# Reshaping a minibinder against a Solirubrobacter receiver domain

The surface this binder covers is a largely hydrophobic helix face, bordered by charged side chains and neighbouring loops. It belongs to a response regulator receiver domain-containing protein from Solirubrobacter, and the sequence shown may be just one domain of that protein.

Target sequence: MGIRVFHCDDSEAFTRLVAFWLADYDDIVHAGQAHTAQGALEALAGTEADVVLLDTLGKPGDDTLLRAIREVAPGVKVIVYSGYVRLMQEGALGEGADAYLEKGDDDGPLIEAIRKVVA

The binder has 64 residues and meets the target with two helices.

Starting binder sequence: PSEGERMADKHRRRKAPMDEILQAYLVYLANSRLIPSEESLRIMRESEARMAELFAQLEAVTAE

A model of the two together, with the target as the first chain:
């Protein structure tokens, strides 16, 4: 069984793109996705995931969702996966993410980050 | 036909919609890097809608 990746991002289209990217890798499994904080927490309570990709949902200094994720899915690795401006506006979410990755134009850095955080 | 040829044909059918999806994604990405404005948010919504339409087309092809 591969690395189980759950994706929380408010863009349905981007979550579908990421699911498509992950499908090309035999050691990675798309475990599910959610487009709201509540949807993510509900899904993660019933889903076994090794990694959560978390788009910061835009509130300054707000690590509430990150903390809630760790409560419902203890031991999960969290990659903050967000656009450059959102990362700069919120500051590094240094209070618990295992990695921070800017959204880019291809899947390579994402796959590398996923493999690294579970290594 | 060989398994390699069948897999290559399936990838070619998926590649064309994916090229358009990636183009729309790049527009979305560029605008997501800006401080939000009415225009940048509109472009992001339009790009998302375009991606969703293309993914629906891709899924319909692969379901046949």
């Amino acid at each position: 069984m591969g690395i189980r990746v759950f994706h929380c991002d408010d863009s349905e289209a981007f979550t579908r793109l990421v699911a498509f990217w992950l499908a090309d890798y035999d050691d990675i499994v798309h475990a599910g996705q959610a487009h709201t904080a509540q949807g993510a927490l509900e899904a993660l309570a019933g889903t076994e995931a090794d990694v959560v990709l978390l788009d910061t949902l835009g509130k300054p200094g707000d690590d509430t969702l990150l903390r809630a994720i760790r409560e419902v899915a203890p031991g999960v690795k969290v990659i903050v996966y967000s656009g450059y401006v959102r990362l700069m506006q919120e500051g590094a979410l240094g209070e618990g993410a295992d990695a921070y990755l800017e959204k880019g134009d291809d899947d390579g850095p994402l796959i590398e980050a996923i493999r690294k955080v579970v290594a | 036909p060989s398994e390699g040829e069948r897999m290559a044909d399936k990838h070619r059918r998926r590649k064309a919609p994916m090229d358009e999806i990636l183009q729309a994604y790049l527009v979305y990405l560029a605008n997501s890097r800006l401080i939000p404005s009415e225009e940048s948010l509109r472009i992001m919504r339009e790009s998302e809608a375009r991606m969703a339409e293309l993914f629906a087309q891709l899924e319909a092809v692969t379901a046949e």

At the start, the binder's first helix lays R14 and M18 against target F20, and Y25 against target F14, L17, W21 and G104. Its second helix sets M51, F55 and L58 along target A13, R16, L17 and F20, while binder E59 pairs with target R16.

All structures and changes in binding described here are computed, not measured. Each design is made from the best one so far, called the template, and compared with it.

## 1. F55→Y

F55→Y is predicted to be very helpful. In the second helix, the phenylalanine rests on target R16 and L17. Tyrosine also reaches target A13 and F20 and hydrogen-bonds to the backbone of A13 and L17.

The whole binder shifts as well. Its R14 gains a salt bridge to target D24, and its M18 and I21 settle on target L17, while its Y25 and L26 give up some contacts. The benefit may therefore owe more to the new seating than to the hydroxyl's own bonds. This design becomes the template.

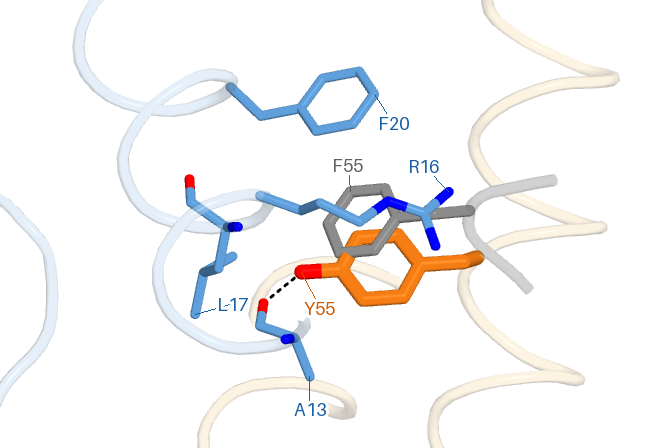
F55→Y, with the old side chain in gray, the new one in orange, and target A13, R16, L17 and F20 in blue. Here and below, any dashes link polar atoms that lie close in one sampled model; some don't hold up in repeat predictions, and the text doesn't count them.

## 2. L22→V

In the first helix, L22→V is predicted to be very harmful. Both side chains touch target L17, W21 and D105, but valine is shorter and less favourable in a helix, so it may fit this patch less well. Nearby, binder L26 loses target K103 and G104. A new hydrogen bond from binder R33 to target Y84 apparently cannot compensate.

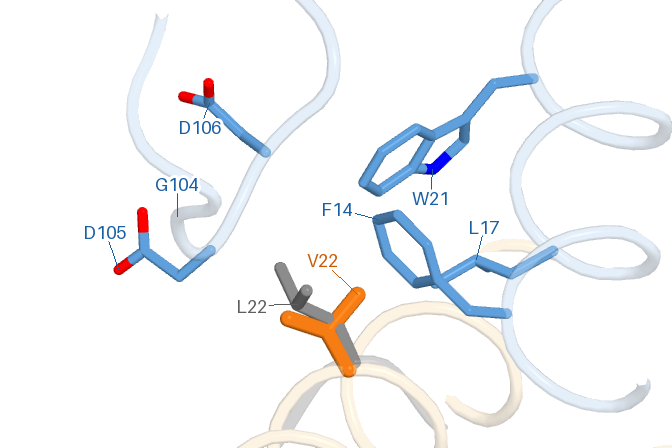
L22→V beside target L17, W21 and D105.

## 3. I21→F

The prediction for I21→F is strongly harmful. Isoleucine in the first helix leans on target L17, whereas with phenylalanine the binder cannot be placed reliably. The ring may be too bulky for the space, though there are no dependable new contacts to confirm this.

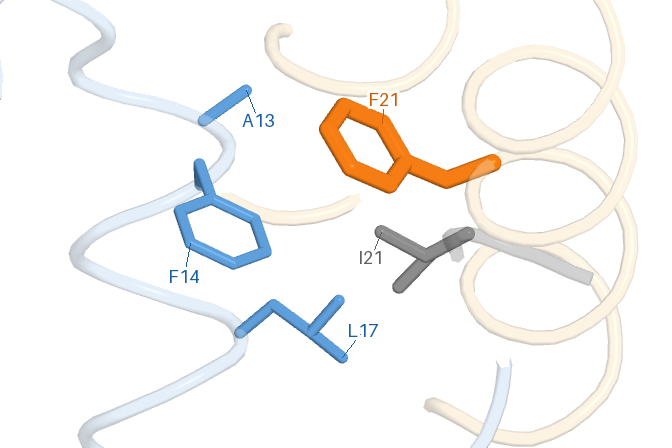
I21→F near target A13, F14 and L17.

## 4. R14→Q

R14→Q is expected to do considerable harm. The arginine, on the first helix, forms a salt bridge with target D24, while glutamine only grazes target F20. A shorter, neutral side chain cannot supply that charge pair, which probably explains the cost. Binder L26 also loses touch with target K103.

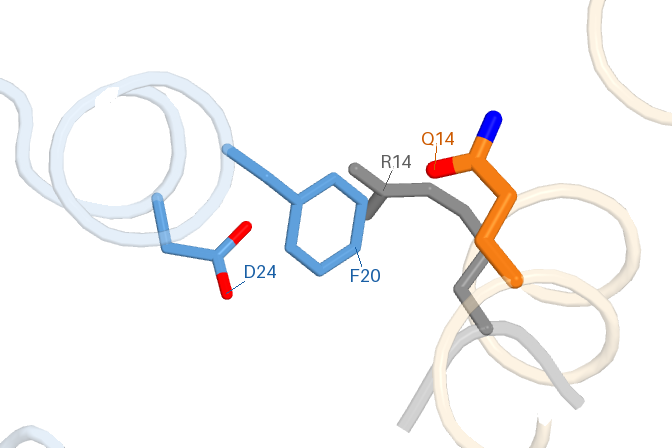
R14→Q with target F20 and D24.

## 5. Y55→G

Y55→G comes out as very harmful in the prediction. It removes the ring that covers target A13, R16, L17 and F20, and no trustworthy bound arrangement emerges. Glycine probably leaves a gap in the interface, and its flexibility may also loosen the second helix.

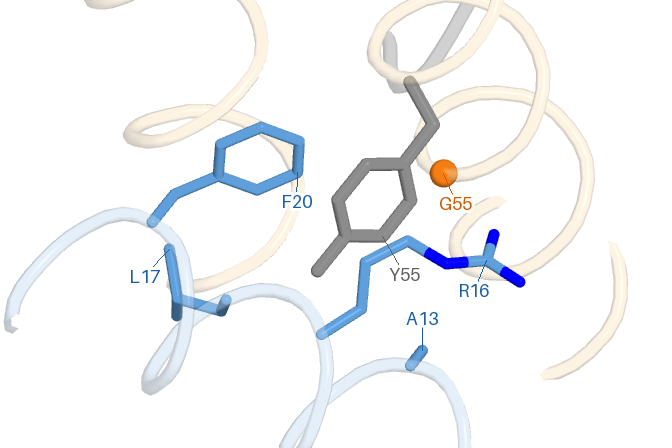
Y55→G facing target A13, R16, L17 and F20.

## 6. I21→A, L22→Q and Y25→F

Together, I21→A, L22→Q and Y25→F are predicted to be very harmful. In the template's first helix, I21 touches target L17, and L22 touches target L17, W21 and D105. Binder Y25 lies against target S11, F14 and K103, hydrogen-bonding to the last.

The mutations shrink one hydrophobic side chain, make another polar and remove a hydroxyl. The binder's position becomes uncertain, and the blame cannot be assigned to any one change.

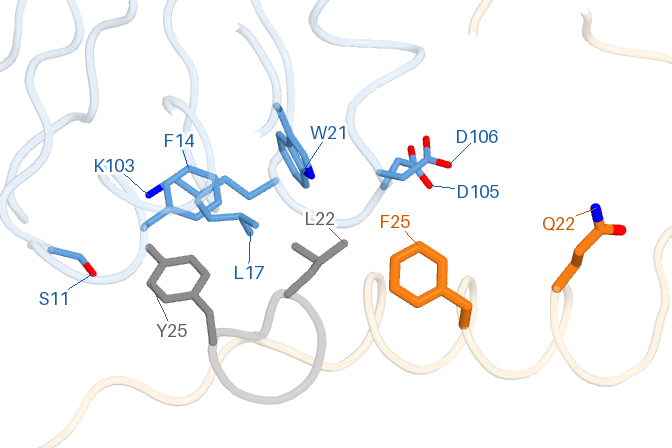
Y25→F and L22→Q, laid onto the earlier design's pose, with target F14, L17, W21 and K103.

## 7. E59→D

E59→D, in the second helix, is computed to be highly harmful. Both acids form a salt bridge with target R16, so the contacts do not explain the result. Aspartate is one methylene shorter and might make the pair with poorer geometry.

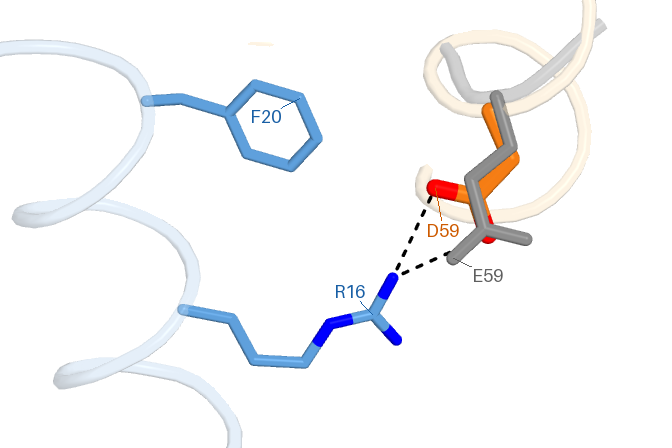
E59→D beside target R16 and F20.

## 8. Y25→W

Substantial harm is predicted for Y25→W. Tryptophan keeps target F14 and K103, exchanges target S11 for L17, and hydrogen-bonds to the backbone of target G104 instead of to K103. The binder shifts, and its M18 and I21 both leave target L17. The larger ring seems to win its contacts at its neighbours' expense.

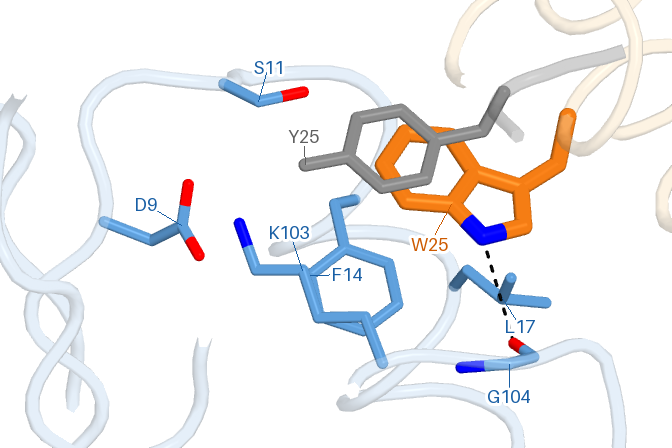
Y25→W among target S11, F14, L17, K103 and G104.

## 9. K15→R

K15→R is predicted to be helpful. The lysine, on the first helix, has no lasting contact with the target, but arginine forms a salt bridge with target D107. The charge is unchanged, so the gain plausibly comes from arginine's longer reach and its broad guanidinium group, which pairs well with a carboxylate. The mutation is carried into the template.

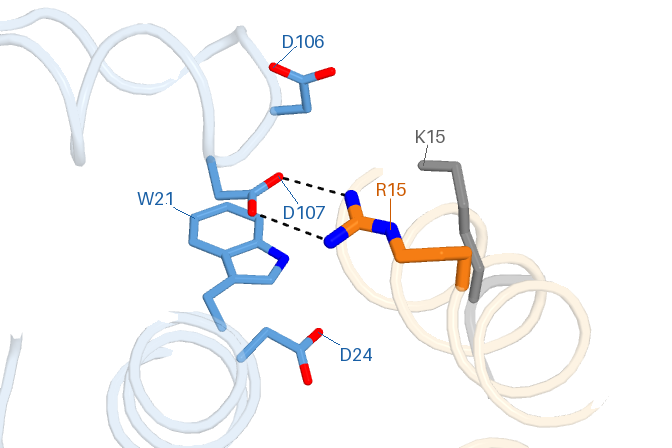
K15→R near target W21, D24, D106 and D107.

## 10. R33→H

The modelled effect of R33→H is harmful. Late in the first helix, arginine lies against target G83 and Y84 and hydrogen-bonds to the G83 backbone. Histidine touches and hydrogen-bonds to Y84 alone. Its shorter reach may matter, but contacts are also gained and lost elsewhere, with binder L26 leaving target G104, so the cause is uncertain.

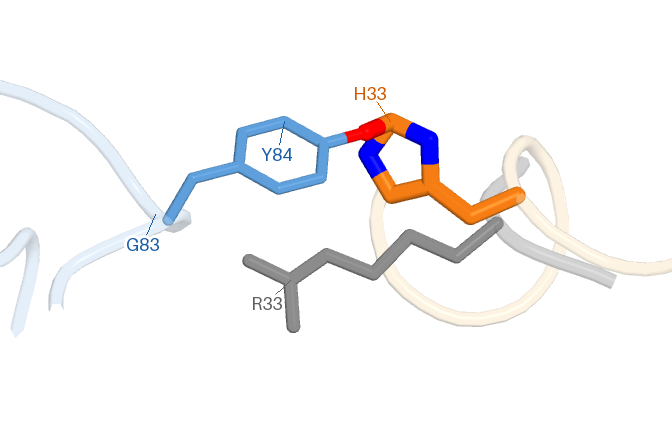
R33→H beside target G83 and Y84.

## 11. A24→V, R33→H and Y55→F

The combination of A24→V, R33→H and Y55→F is predicted to be helpful. Binder position 24, in the first helix, makes no consistent target contact before or after. Histidine gives up the arginine's hold on target G83 and Y84. Phenylalanine loses the tyrosine's hydrogen bonds but still covers target A13, R16, L17 and F20, so that broad packing does not need the hydroxyl here.

These contacts do not explain the gain, and no single mutation can take the credit. All three enter the template, including one that is unfavourable alone.

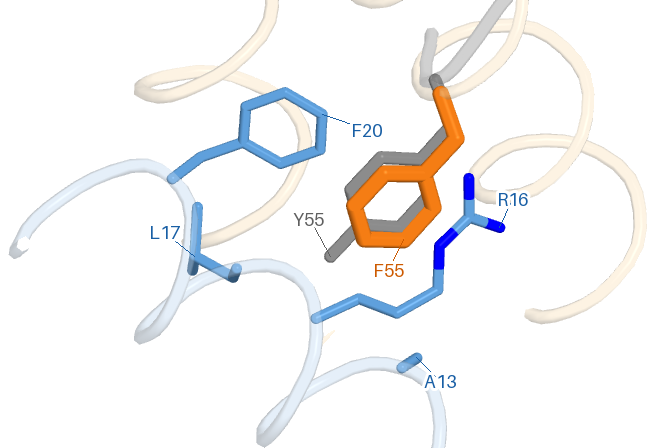
Y55→F against target A13, R16, L17 and F20.

## 12. P1→M

P1→M is predicted to be harmless, with no real gain either. Neither residue engages the target from the loop at the binder's N-terminus, and the template keeps proline.

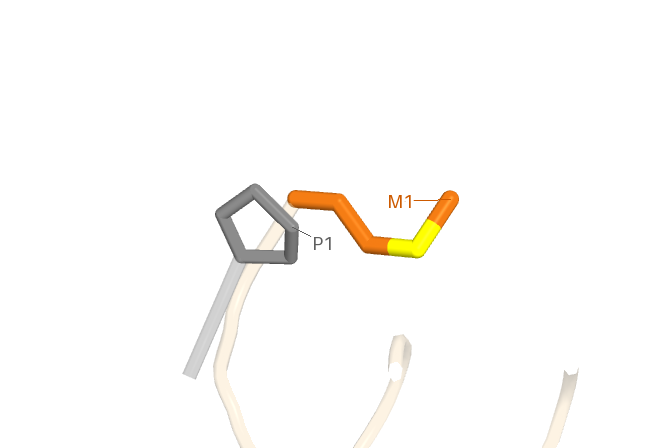
P1→M, with no target residue close enough to draw.

## 13. A52→D

In the second helix, A52→D is expected to be harmless. Neither side chain holds a steady target contact, so the added negative charge appears to find no lasting partner, even with target R16 in the vicinity. Alanine stays.

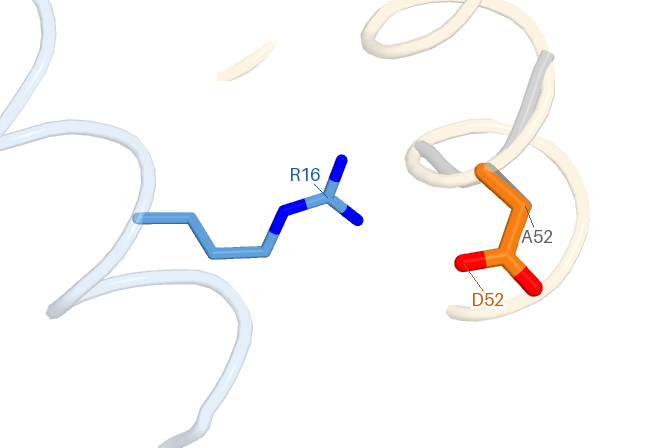
A52→D with target R16.

## 14. Y25→W

On the current template, Y25→W is again predicted to be very harmful. Tryptophan adds target L17 and trades the hydrogen bond to target K103 for one to the G104 backbone. The binder moves, and its L26 and L29 gain contacts on that target loop. However, its R14 and R15 lose their salt bridges and its M18 leaves target L17. In both backgrounds, the bigger ring appears to push the binder out of a better seating.

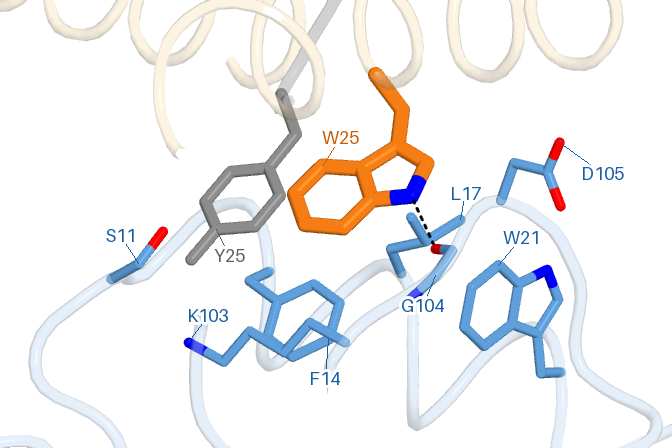
Y25→W among target F14, L17, W21, K103 and G104.

## 15. S40→T

The prediction for S40→T is harmless. This second-helix position has no regular contact with the target as either residue, so the extra methyl group probably has little to act on. The template is unchanged.

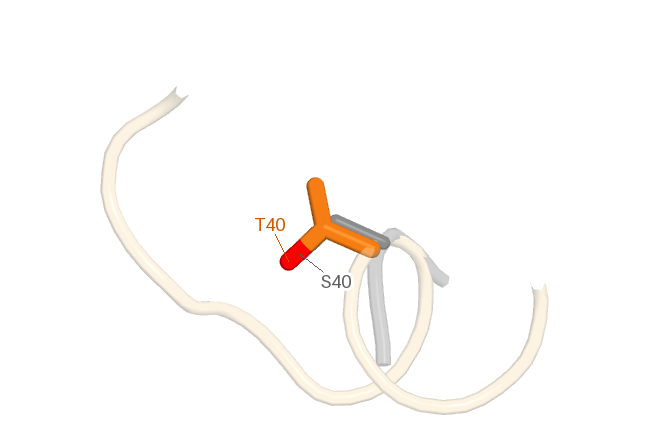
S40→T, with no target residue within drawing distance.

## 16. M18→Y

M18→Y is computed to be strongly harmful. From the first helix, tyrosine touches target L17 and F20 just as methionine does. Yet binder I21 loses target L17 and binder F55 loses target F20, while new contacts form at target K103 and D105. A rigid ring may crowd a shared patch to which flexible methionine can adapt.

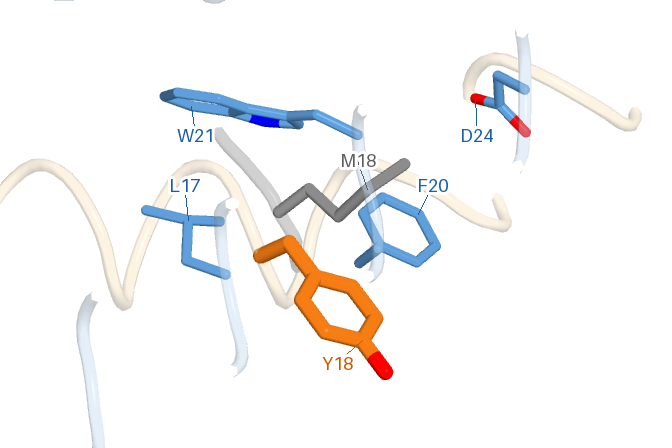
M18→Y facing target L17, F20, W21 and D24.

## 17. M18→F

M18→F is predicted to be very harmful too. Methionine's packing against target L17 and F20 gives way to a complex that cannot be modelled with confidence. Since both aromatic replacements fare badly, the ring is a likelier problem than tyrosine's hydroxyl.

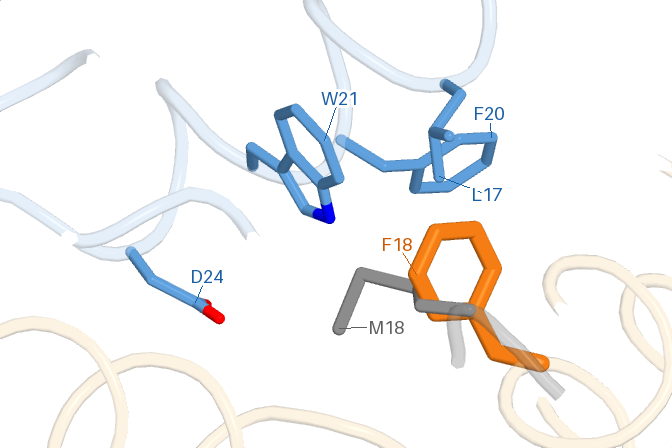
M18→F, laid onto the earlier design's pose, with target L17, F20, W21 and D24.

## 18. L22→E

For L22→E, the expected effect is severely harmful. Leucine sits on target L17 and W21, whereas glutamate merely brushes W21. The binder shifts, giving its Y25 new contacts but breaking the salt bridges of its R14 and R15 and drawing its M18 off target L17. A carboxylate is costly to bury, and together with the valine result this suggests that the site needs both leucine's shape and its hydrophobicity.

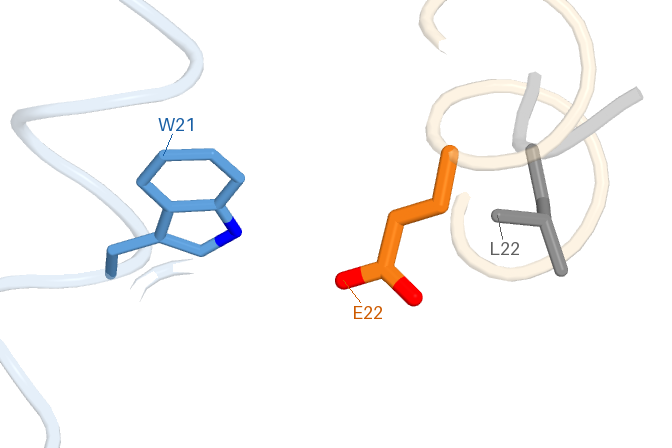
L22→E near target W21, with the old binder laid onto the new pose.

## 19. H33→Y

H33→Y is predicted to be harmless. Histidine has no persistent target contact, while tyrosine rests against target Y84. This added contact at the edge of the interface brings no clear advantage, and the template retains histidine.

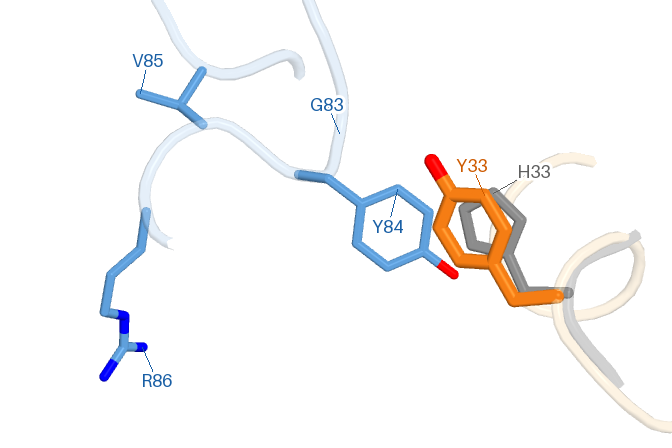
H33→Y near target G83, Y84, V85 and R86.

## The resulting binder

The best overall is design 11, which has a confidently modelled interface and is predicted to bind far better than the start. It carries K15→R, A24→V and R33→H, with position 55 back at its original phenylalanine.

Final binder sequence: PSEGERMADKHRRRRAPMDEILQVYLVYLANSHLIPSEESLRIMRESEARMAELFAQLEAVTAE

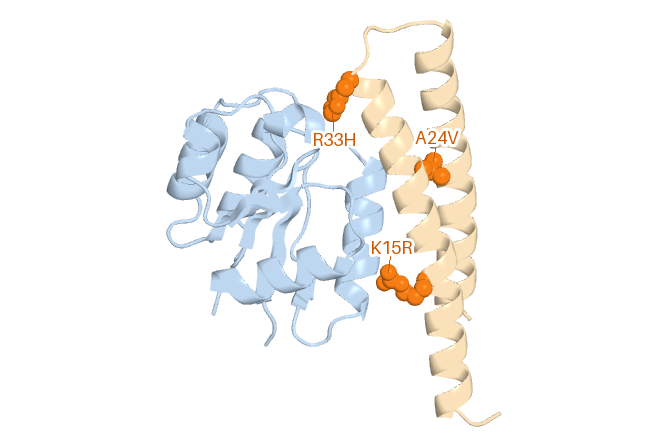
The whole final complex, with the target in pale blue, the binder in pale orange and the side chains that differ from the start as orange spheres.

## What this target wants from a binder

The predictions favour a closely fitted hydrophobic centre around target L17, F20 and W21. On the binder's first helix, that means flexible methionine at 18, isoleucine at 21 and leucine at 22. Binder Y25 extends the interface to target F14 and K103, and binder L26 covers target K103 and G104. On the second helix, position 55 calls for an aromatic ring, phenylalanine or tyrosine, spanning target A13, R16, L17 and F20, with binder M51 and L58 on either side.

Around this centre, the predictions favour long charged side chains: binder R14 for target D24, binder R15 for target D107 and binder E59 for target R16. The shorter alternative tried at each does less well, even when it has the same charge.

The changes to avoid in the binder are aromatic rings at 18 or 21, tryptophan at 25, valine or glutamate at 22, and glycine at 55. Positions 1, 40 and 52 tolerate the mutations tried, and the effect at 33 appears to depend on context. Across these predictions, a new contact is worth little if making it pulls the binder off target L17 and F20 or breaks the surrounding salt bridges.